# Side-chain swaps in a minibinder against eukaryotic translation initiation factor 2 subunit 1

Target, eukaryotic translation initiation factor 2 subunit 1: MPDTCFIPWTDIEVACYGYEGIDAVKDALRAGLNCSTEAMPIKINLIAPPRYVMTTTTLERTEGLSVLNQAMTAIKERIEEKRGVFNVQMEPKVVTDTDETELQRQLERLERENAEVDGDDDAEEMEAKTDE

Starting minibinder: PSIDELVARFYRLVERARNTDSVKELERIRREMDDVMRQLFEIAERARRRGDYEEFRRVVRKINRRLMRWPETDELIDRKIAANQ

Predicted complex (target, then binder):
Amino acid sequence: MPDTCFIPWTDIEVACYGYEGIDAVKDALRAGLNCSTEAMPIKINLIAPPRYVMTTTTLERTEGLSVLNQAMTAIKERIEEKRGVFNVQMEPKVVTDTDETELQRQLERLERENAEVDGDDDAEEMEAKTDE
Amino acid sequence: PSIDELVARFYRLVERARNTDSVKELERIRREMDDVMRQLFEIAERARRRGDYEEFRRVVRKINRRLMRWPETDELIDRKIAANQ
């Protein structure tokens, strides 16, 4: 039987400031992750501060998009409560739709980085291979 | 402290949080873990301001790899404190 899953994702900006900024980021991450369920786990990845990608896996497109919107709202409330900044770069979208060349590239990059074993071996990253 | 020292400390703190039920120790671990993450973000910001984009990307990768474990461990600490107060 084929396992058909959708990977909706969103691109957001979450900014932090000074000492209190780190607590705000932690609280925002927890708030977003608390929207996670066993069926639709939420993952958050840092692209480059203040840019993050938030994703989930779902069997139902509408439910997955709804979970991400719920998580976005929770993150926004927490970060703005601590005087942070929240912006949406891309509303939640399912990767299996069209016009995904740039999205595919970003997702592949993030999956590569997440799959690496954490042994502080950043010399030969999957980044670029110049020649060999 | 170096990036490698901060990363090593982060993992030790995660292990300590799993292996203790002391409320005082758990609160200490939380503060230390938050301080490690703060220092990593500060190193990244300093590297960006200097134009040292190679160092910036390196630190961002280290932060990203701890980005899920940090709130997970914070939640574990909250559960243990609630259970032992």
């Amino acid at each position: 039987m084929p396992d058909t899953c959708f990977i909706p994702w969103t691109d957001i900006e979450v900014a932090c400031y000074g000492y209190e900024g780190i607590d705000a980021v932690k609280d925002a991450l927890r708030a977003g992750l608390n929207c996670s369920t066993e069926a639709m786990p939420i993952k958050i990845n840092l692209i480059a501060p203040p840019r993050y990608v938030m994703t989930t896996t779902t069997l139902e497109r509408t439910e997955g998009l709804s979970v991400l919107n719920q998580a976005m709202t929770a993150i926004k409330e927490r970060i703005e409560e601590k005087r942070g900044v929240f912006n949406v770069q891309m509303e939640p979208k399912v990767v299996t739709d069209t016009d995904e060349t740039e999205l595919q590239r970003q997702l592949e990059r993030l999956e590569r980085e997440n799959a690496e074993v954490d042994g502080d071996d950043d010399a030969e990253e999957m980044e670029a291979k110049t020649d060999e | 402290p170096s990036i490698d020292e901060l990363v090593a400390r982060f993992y030790r703190l995660v292990e300590r949080a799993r292996n203790t039920d002391s409320v005082k120790e758990l609160e200490r671990i939380r503060r230390e873990m938050d301080d490690v993450m703060r220092q990593l973000f500060e190193i990244a910001e300093r590297a960006r301001r200097r134009g040292d984009y190679e160092e910036f990307r390196r630190v961002v990768r280290k932060i990203n790899r701890r980005l899920m474990r940090w709130p997970e461990t914070d939640e574990l600490i909250d559960r243990k404190i609630a259970a032992n107060q």

All structures and binding outcomes below were computed, and none was measured.

## Round 1: V7A/V60W/E75Q

With V7A/V60W/E75Q, predicted binding was weaker than for the starting design, which remained the current lead. In binder helix 3, Val60 had rested against target Leu46 and Pro49. Tryptophan also reached Ala48 and Ile47, hydrogen bonding to the latter's backbone, but the binder shifted and lost contacts elsewhere, perhaps to accommodate the ring. Binder Gln75 leaned on target Arg30, while position 7 stayed uninvolved.

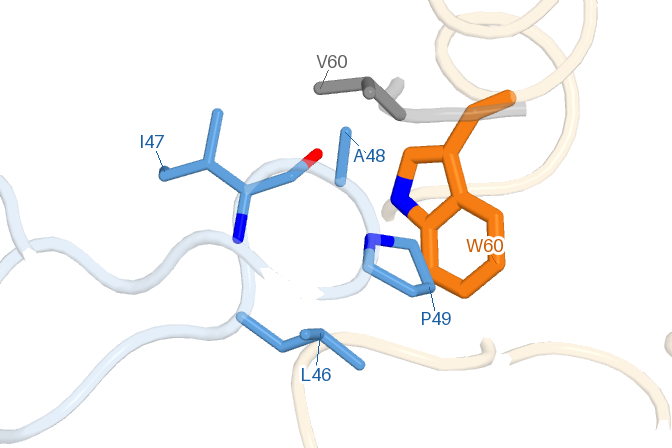
V60W beside target Leu46, Ile47, Ala48 and Pro49, with the old side chain gray, the new one orange and target residues blue. Each close-up shows one of several predicted models, with close polar atoms joined by dashes; the discussion ignores those that don't recur across predictions.

## Round 2: E42K/D74R/D78E

E42K/D74R/D78E sent computed binding sharply down. Binder Asp74 had formed salt bridges with target Lys26 and Arg30, and Asp78 with that same arginine. The variant docked differently: Arg74 only grazed target Asp3, and neither Glu78 nor Lys42 had a stable partner. Placing a positive charge opposite a basic patch was a likely cause.

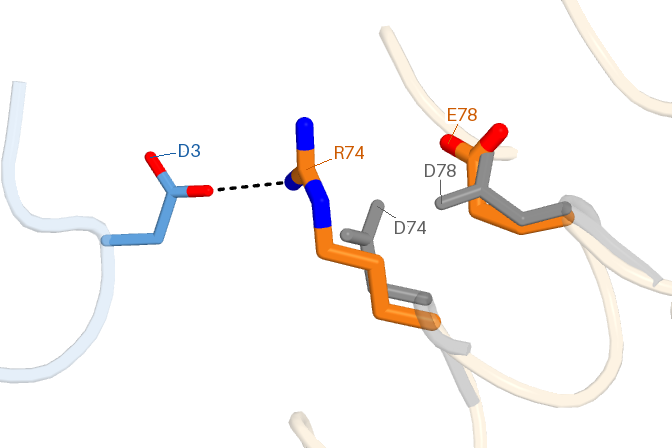
D74R/D78E overlaid in the new pose, with target Asp3.

## Round 3: F41M/R61K/M68F

Predicted binding weakened after F41M/R61K/M68F. In binder helix 2, Phe41 had spanned target Ile22 and Pro49, whereas methionine reached only Ile22. Binder Met68 had nestled among target Leu33, Lys43 and Ile44, but the more rigid phenylalanine merely brushed Leu33. The lost hydrophobic packing probably outweighed a new contact between binder Lys61 and target Glu113.

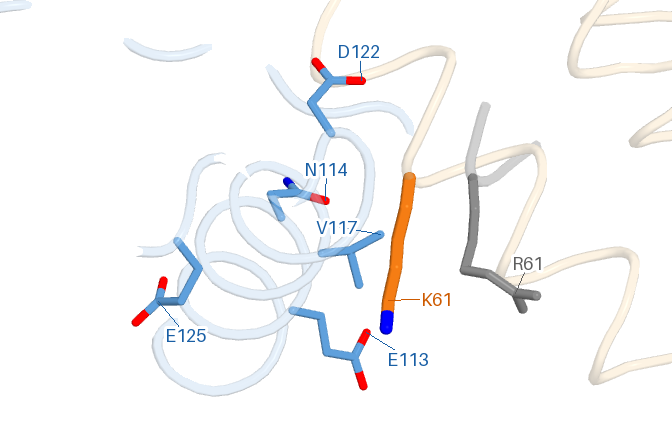
R61K with target Glu113, Asn114 and Val117.

## Round 4: R58L/I63T/E75D

Computed binding went down with R58L/I63T/E75D, all in binder helix 3. The smaller, polar Thr63 gave up isoleucine's contact with target Leu46, which may have loosened the hydrophobic center of the interface. The binder shifted, and its gains did not make up the difference, although Leu58 met target Asn114 and Asp75 formed a salt bridge with target Arg30.

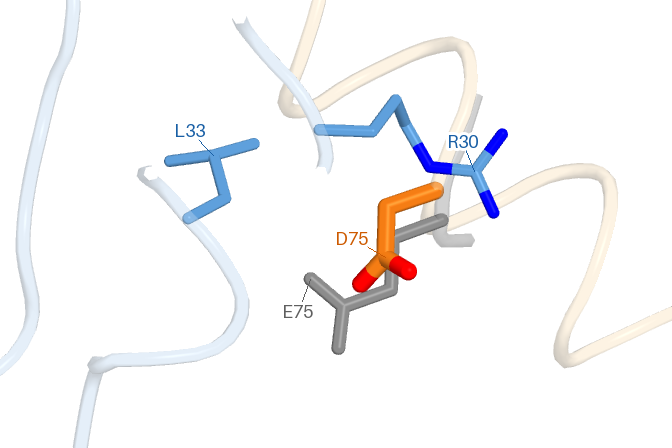
E75D overlaid in the new pose, with target Arg30 and Leu33.

## Round 5: Y11R/L67V/W70Y

Y11R/L67V/W70Y made predicted binding much weaker, and the variant could not be placed reliably. Binder Leu67 had sat among target Leu29, Ile44, Asn45, Leu46 and Tyr52, while Trp70 covered target Ile22 and Lys26. Smaller side chains plausibly left these surfaces underfilled. Binder Tyr11 had made no lasting contact.

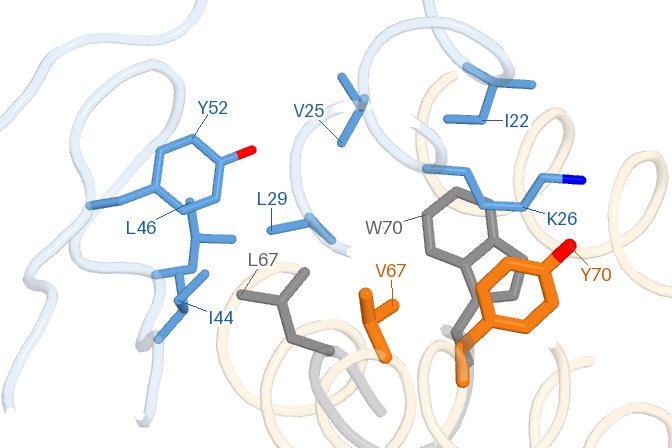
L67V/W70Y on the lead's pose, with target Ile22, Lys26, Leu29, Ile44, Leu46 and Tyr52.

## Round 6: D4F/M37F/R65Y

After D4F/M37F/R65Y, computed binding fell steeply, leaving no trustworthy model of the complex. In the binder, Asp4 had lacked a steady partner, Met37 had only skimmed target Ile22, and Arg65 had just reached target Asp118. Each swap introduced an aromatic ring, but such sparse contacts did not explain the size of the loss.

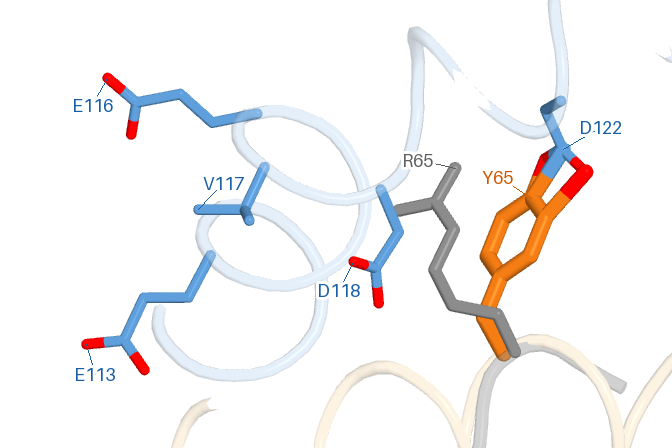
R65Y with target Glu113, Glu116, Val117, Asp118 and Asp122.

## Round 7: N64L/R65K/W70D

Predicted binding was far weaker for N64L/R65K/W70D, and the docking was uncertain. Binder Asn64 had lain against target Asn45 and Leu46 and hydrogen bonded to the Leu46 backbone, which a leucine side chain cannot do. Binder Asp70 put a small, charged group where a broad ring had covered target Ile22. Either seemed a likelier cause than the conservative R65K.

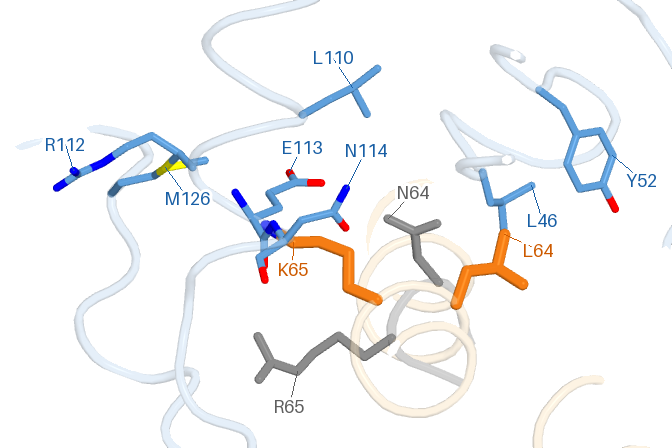
N64L/R65K on the lead's pose, with target Leu46, Tyr52, Glu113 and Asn114.

## Round 8: R38H/D74R/D78Q

R38H/D74R/D78Q brought a large drop in computed binding, with no dependable pose. Binder Arg38 had touched target Tyr19 and Ile22, and the other swaps removed the acids paired with target Lys26 and Arg30. As in round 2, the result suggested that this patch needed a negative partner, though D74R was not tested alone.

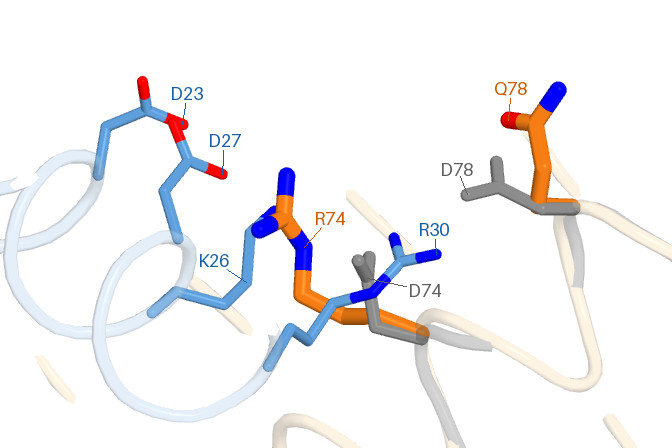
D74R/D78Q on the lead's pose, with target Asp23, Lys26, Asp27 and Arg30.

## Round 9: A8R/R38L/Q39R

With A8R/R38L/Q39R, predicted binding was stronger, and this variant became the current lead. In binder helix 1, Arg8 formed a salt bridge with target Glu124, where alanine had made no stable contact. Binder Leu38 let go of target Tyr19 but kept Ile22, a suitable partner for a nonpolar side chain. Position 39 stayed out of contact. Either the new charge pair or the leucine could have helped.

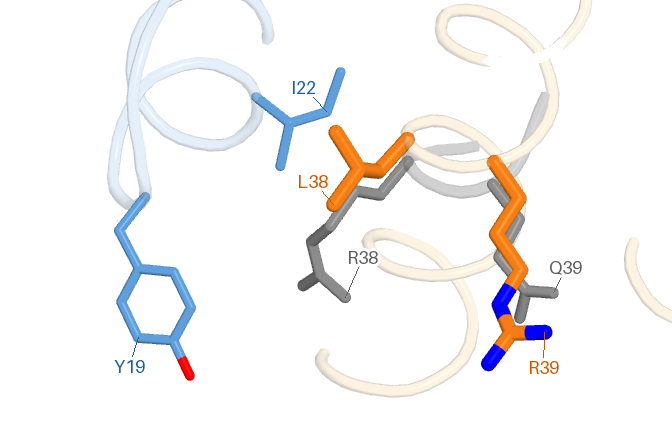
R38L/Q39R with target Tyr19 and Ile22.

## Round 10: V7I/N64Q/E75A

Against the new lead, V7I/N64Q/E75A took computed binding far down and gave no reliable placement. Binder Asn64 had hydrogen bonded to target Asn45 and the Leu46 backbone. Glutamine carries the same amide on a longer chain, so exact reach may have mattered. However, the swaps also altered binder Glu75, which had rested on target Arg30, and Val7, which had grazed target Asp121.

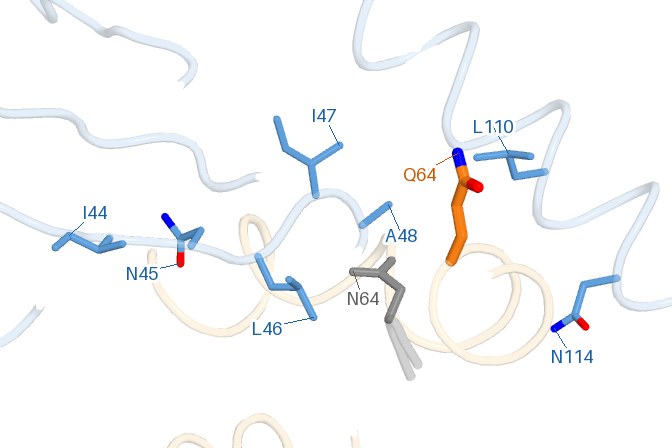
N64Q with target Ile44, Asn45, Leu46 and Ile47.

## Round 11: D34Q/R57Y/E75W

D34Q/R57Y/E75W left predicted binding much weaker and the complex poorly defined. Salt bridges had linked binder Asp34 to target Lys26 and binder Arg57 to target Glu113, and neutral replacements could preserve neither. Binder Trp75 also added bulk where glutamate had met target Arg30. Lost charge pairs, crowding or both may have been responsible.

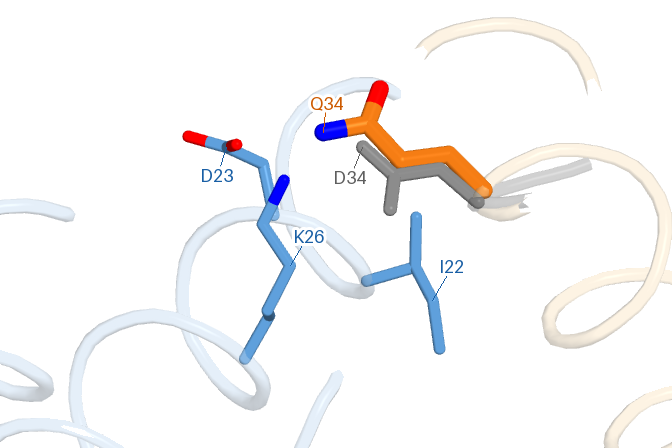
D34Q on the lead's pose, with target Ile22, Asp23 and Lys26.

## Round 12: R30E/F41V/W70N

Computed binding plunged with R30E/F41V/W70N, and no convincing pose emerged. The binder's own Arg30 had sat near the like-charged target Lys26, so glutamate might have eased repulsion. Any benefit was probably overwhelmed by losing the rings of binder Phe41 and Trp70, which had both covered target Ile22 and extended to Pro49 and Lys26, respectively.

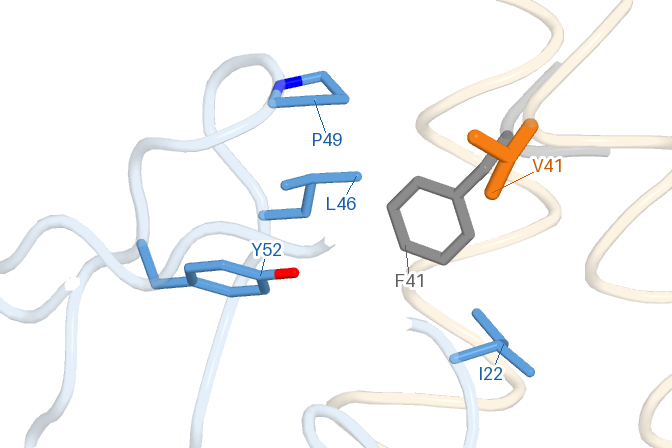
F41V on the lead's pose, with target Ile22, Leu46, Pro49 and Tyr52.

## Round 13: K62L/E75D/D78L

K62L/E75D/D78L left predicted binding about the same and was not kept. The leucines removed salt bridges from binder Lys62 to target Asp121 and from binder Asp78 to target Arg30, though Asp75 still touched that arginine. The binder shifted, losing some contacts while its Phe41 gained target Leu46 and its Met68 gained target Ile44 and Tyr52. Those salt bridges appeared dispensable, perhaps because the new packing compensated.

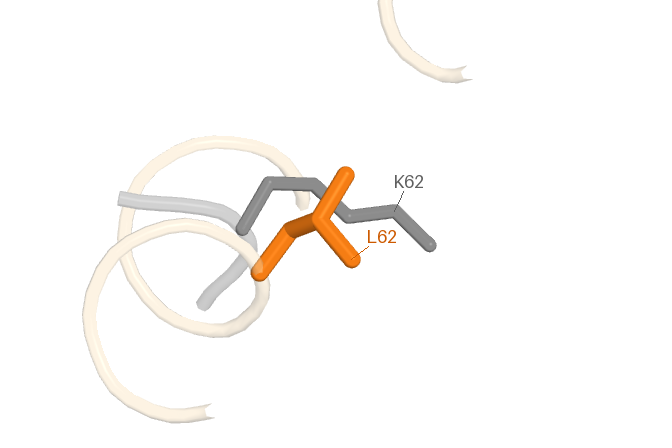
K62L overlaid in the new pose, with no target residue near enough to draw.

## Round 14: R48E/E54R/P71L

Computed binding went up with R48E/E54R/P71L, and all three swaps joined the current lead. Binder Pro71 had touched target Arg30 and Leu33, and leucine extended that coverage along the target helix to Lys26 and Leu29. Binder Glu48 lost arginine's hydrogen bond to the target Pro49 backbone, and position 54 remained without a partner. Fuller packing by Leu71 was the likeliest explanation, even though nearby Leu67 drew away from target Leu29 and Leu46.

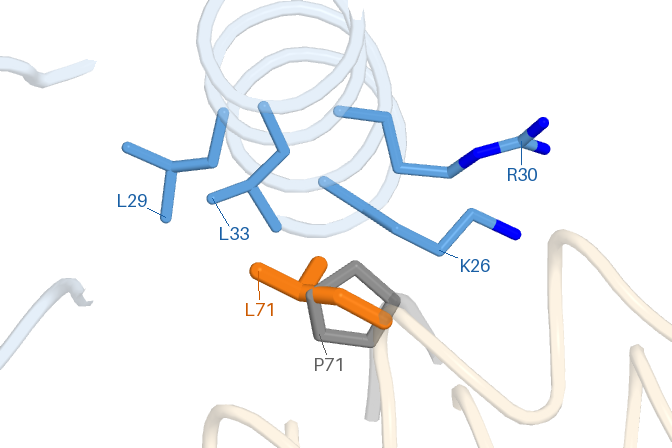
P71L with target Lys26, Leu29, Arg30 and Leu33.

## Round 15: R8H/D34Q/R61V

Predicted binding held level after R8H/D34Q/R61V, so the lead stood. Binder Gln34 replaced the salt bridge to target Lys26 with a hydrogen bond and removed a like charge near target Asp23, possibly an even trade. This hinted that D34Q alone did not explain round 11. Binder Arg8 had by now only brushed target Ala128, whereas His8 hydrogen bonded to target Glu124. Binder Val61 settled against target Leu110 and Asn114, where arginine had scarcely reached the latter.

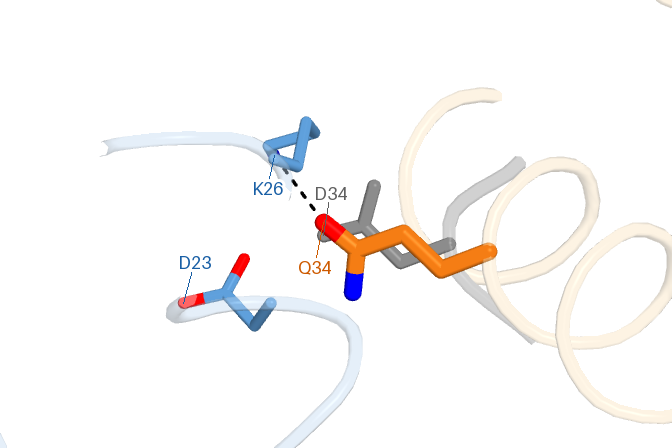
D34Q with target Asp23 and Lys26.

## Round 16: F41W/E75I/D78T

F41W/E75I/D78T lowered computed binding greatly. Binder Trp41 met target Ile22, Leu46 and Pro49, just as phenylalanine had. Around target Arg30, binder Ile75 made closer contact, Thr78 offered a hydrogen bond in place of a salt bridge, and Leu71 lost its hold. These modest changes did not clearly account for so large a fall.

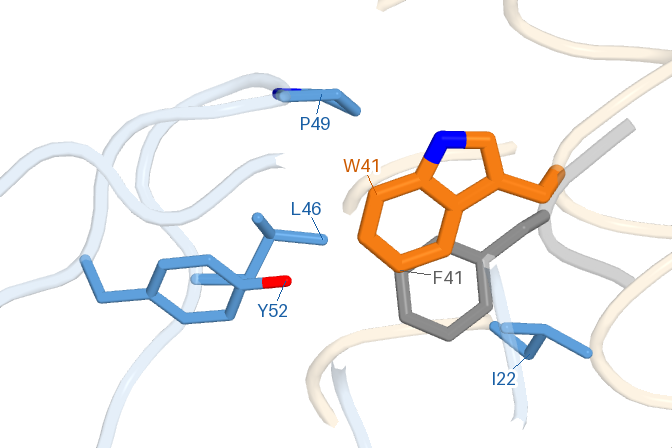
F41W with target Ile22, Leu46, Pro49 and Tyr52.

## The design carrying A8R/R38L/Q39R/R48E/E54R/P71L

The best design overall combined the swaps of rounds 9 and 14. Its predicted binding was stronger than the start's, and its interface was modelled with confidence.

Final sequence: PSIDELVRRFYRLVERARNTDSVKELERIRREMDDVMLRLFEIAERAERRGDYREFRRVVRKINRRLMRWLETDELIDRKIAANQ

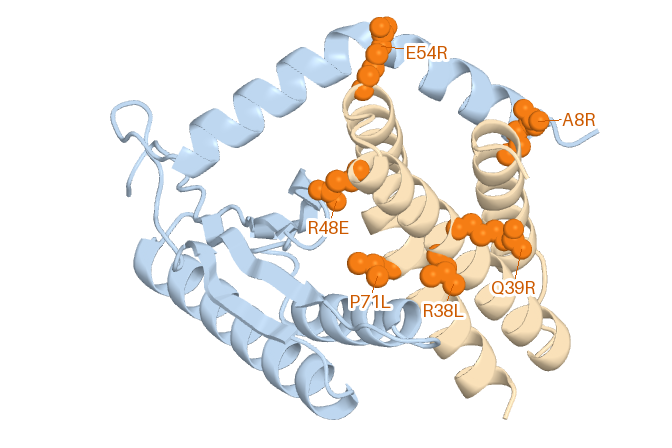
The whole final complex, with the target pale blue, the binder pale orange and side chains that differ from the start as orange spheres.

## What this target wants from a binder

The predictions favored a closely fitted hydrophobic face on binder helices 2 and 3. Aromatic Phe41 and Trp70, along with Leu38, covered target Ile22. Aliphatic Val60 and Ile63 met target Leu46, Leu67 and Met68 lay against target Ile44, and Leu71 reached target Leu29 and Leu33. Among polar binder residues, the predictions favored asparagine at 64 for the target Leu46 backbone and an acid at 74 for target Lys26 and Arg30. The charges at binder positions 34, 62 and 78 looked more negotiable.

Because swaps always came in groups, the things to avoid were inferences: positive charge at binder position 74, smaller side chains at 63, 67 or 70, bulky rings at 60 or 68, and replacement of Phe41 or Asn64, even by a close chemical relative.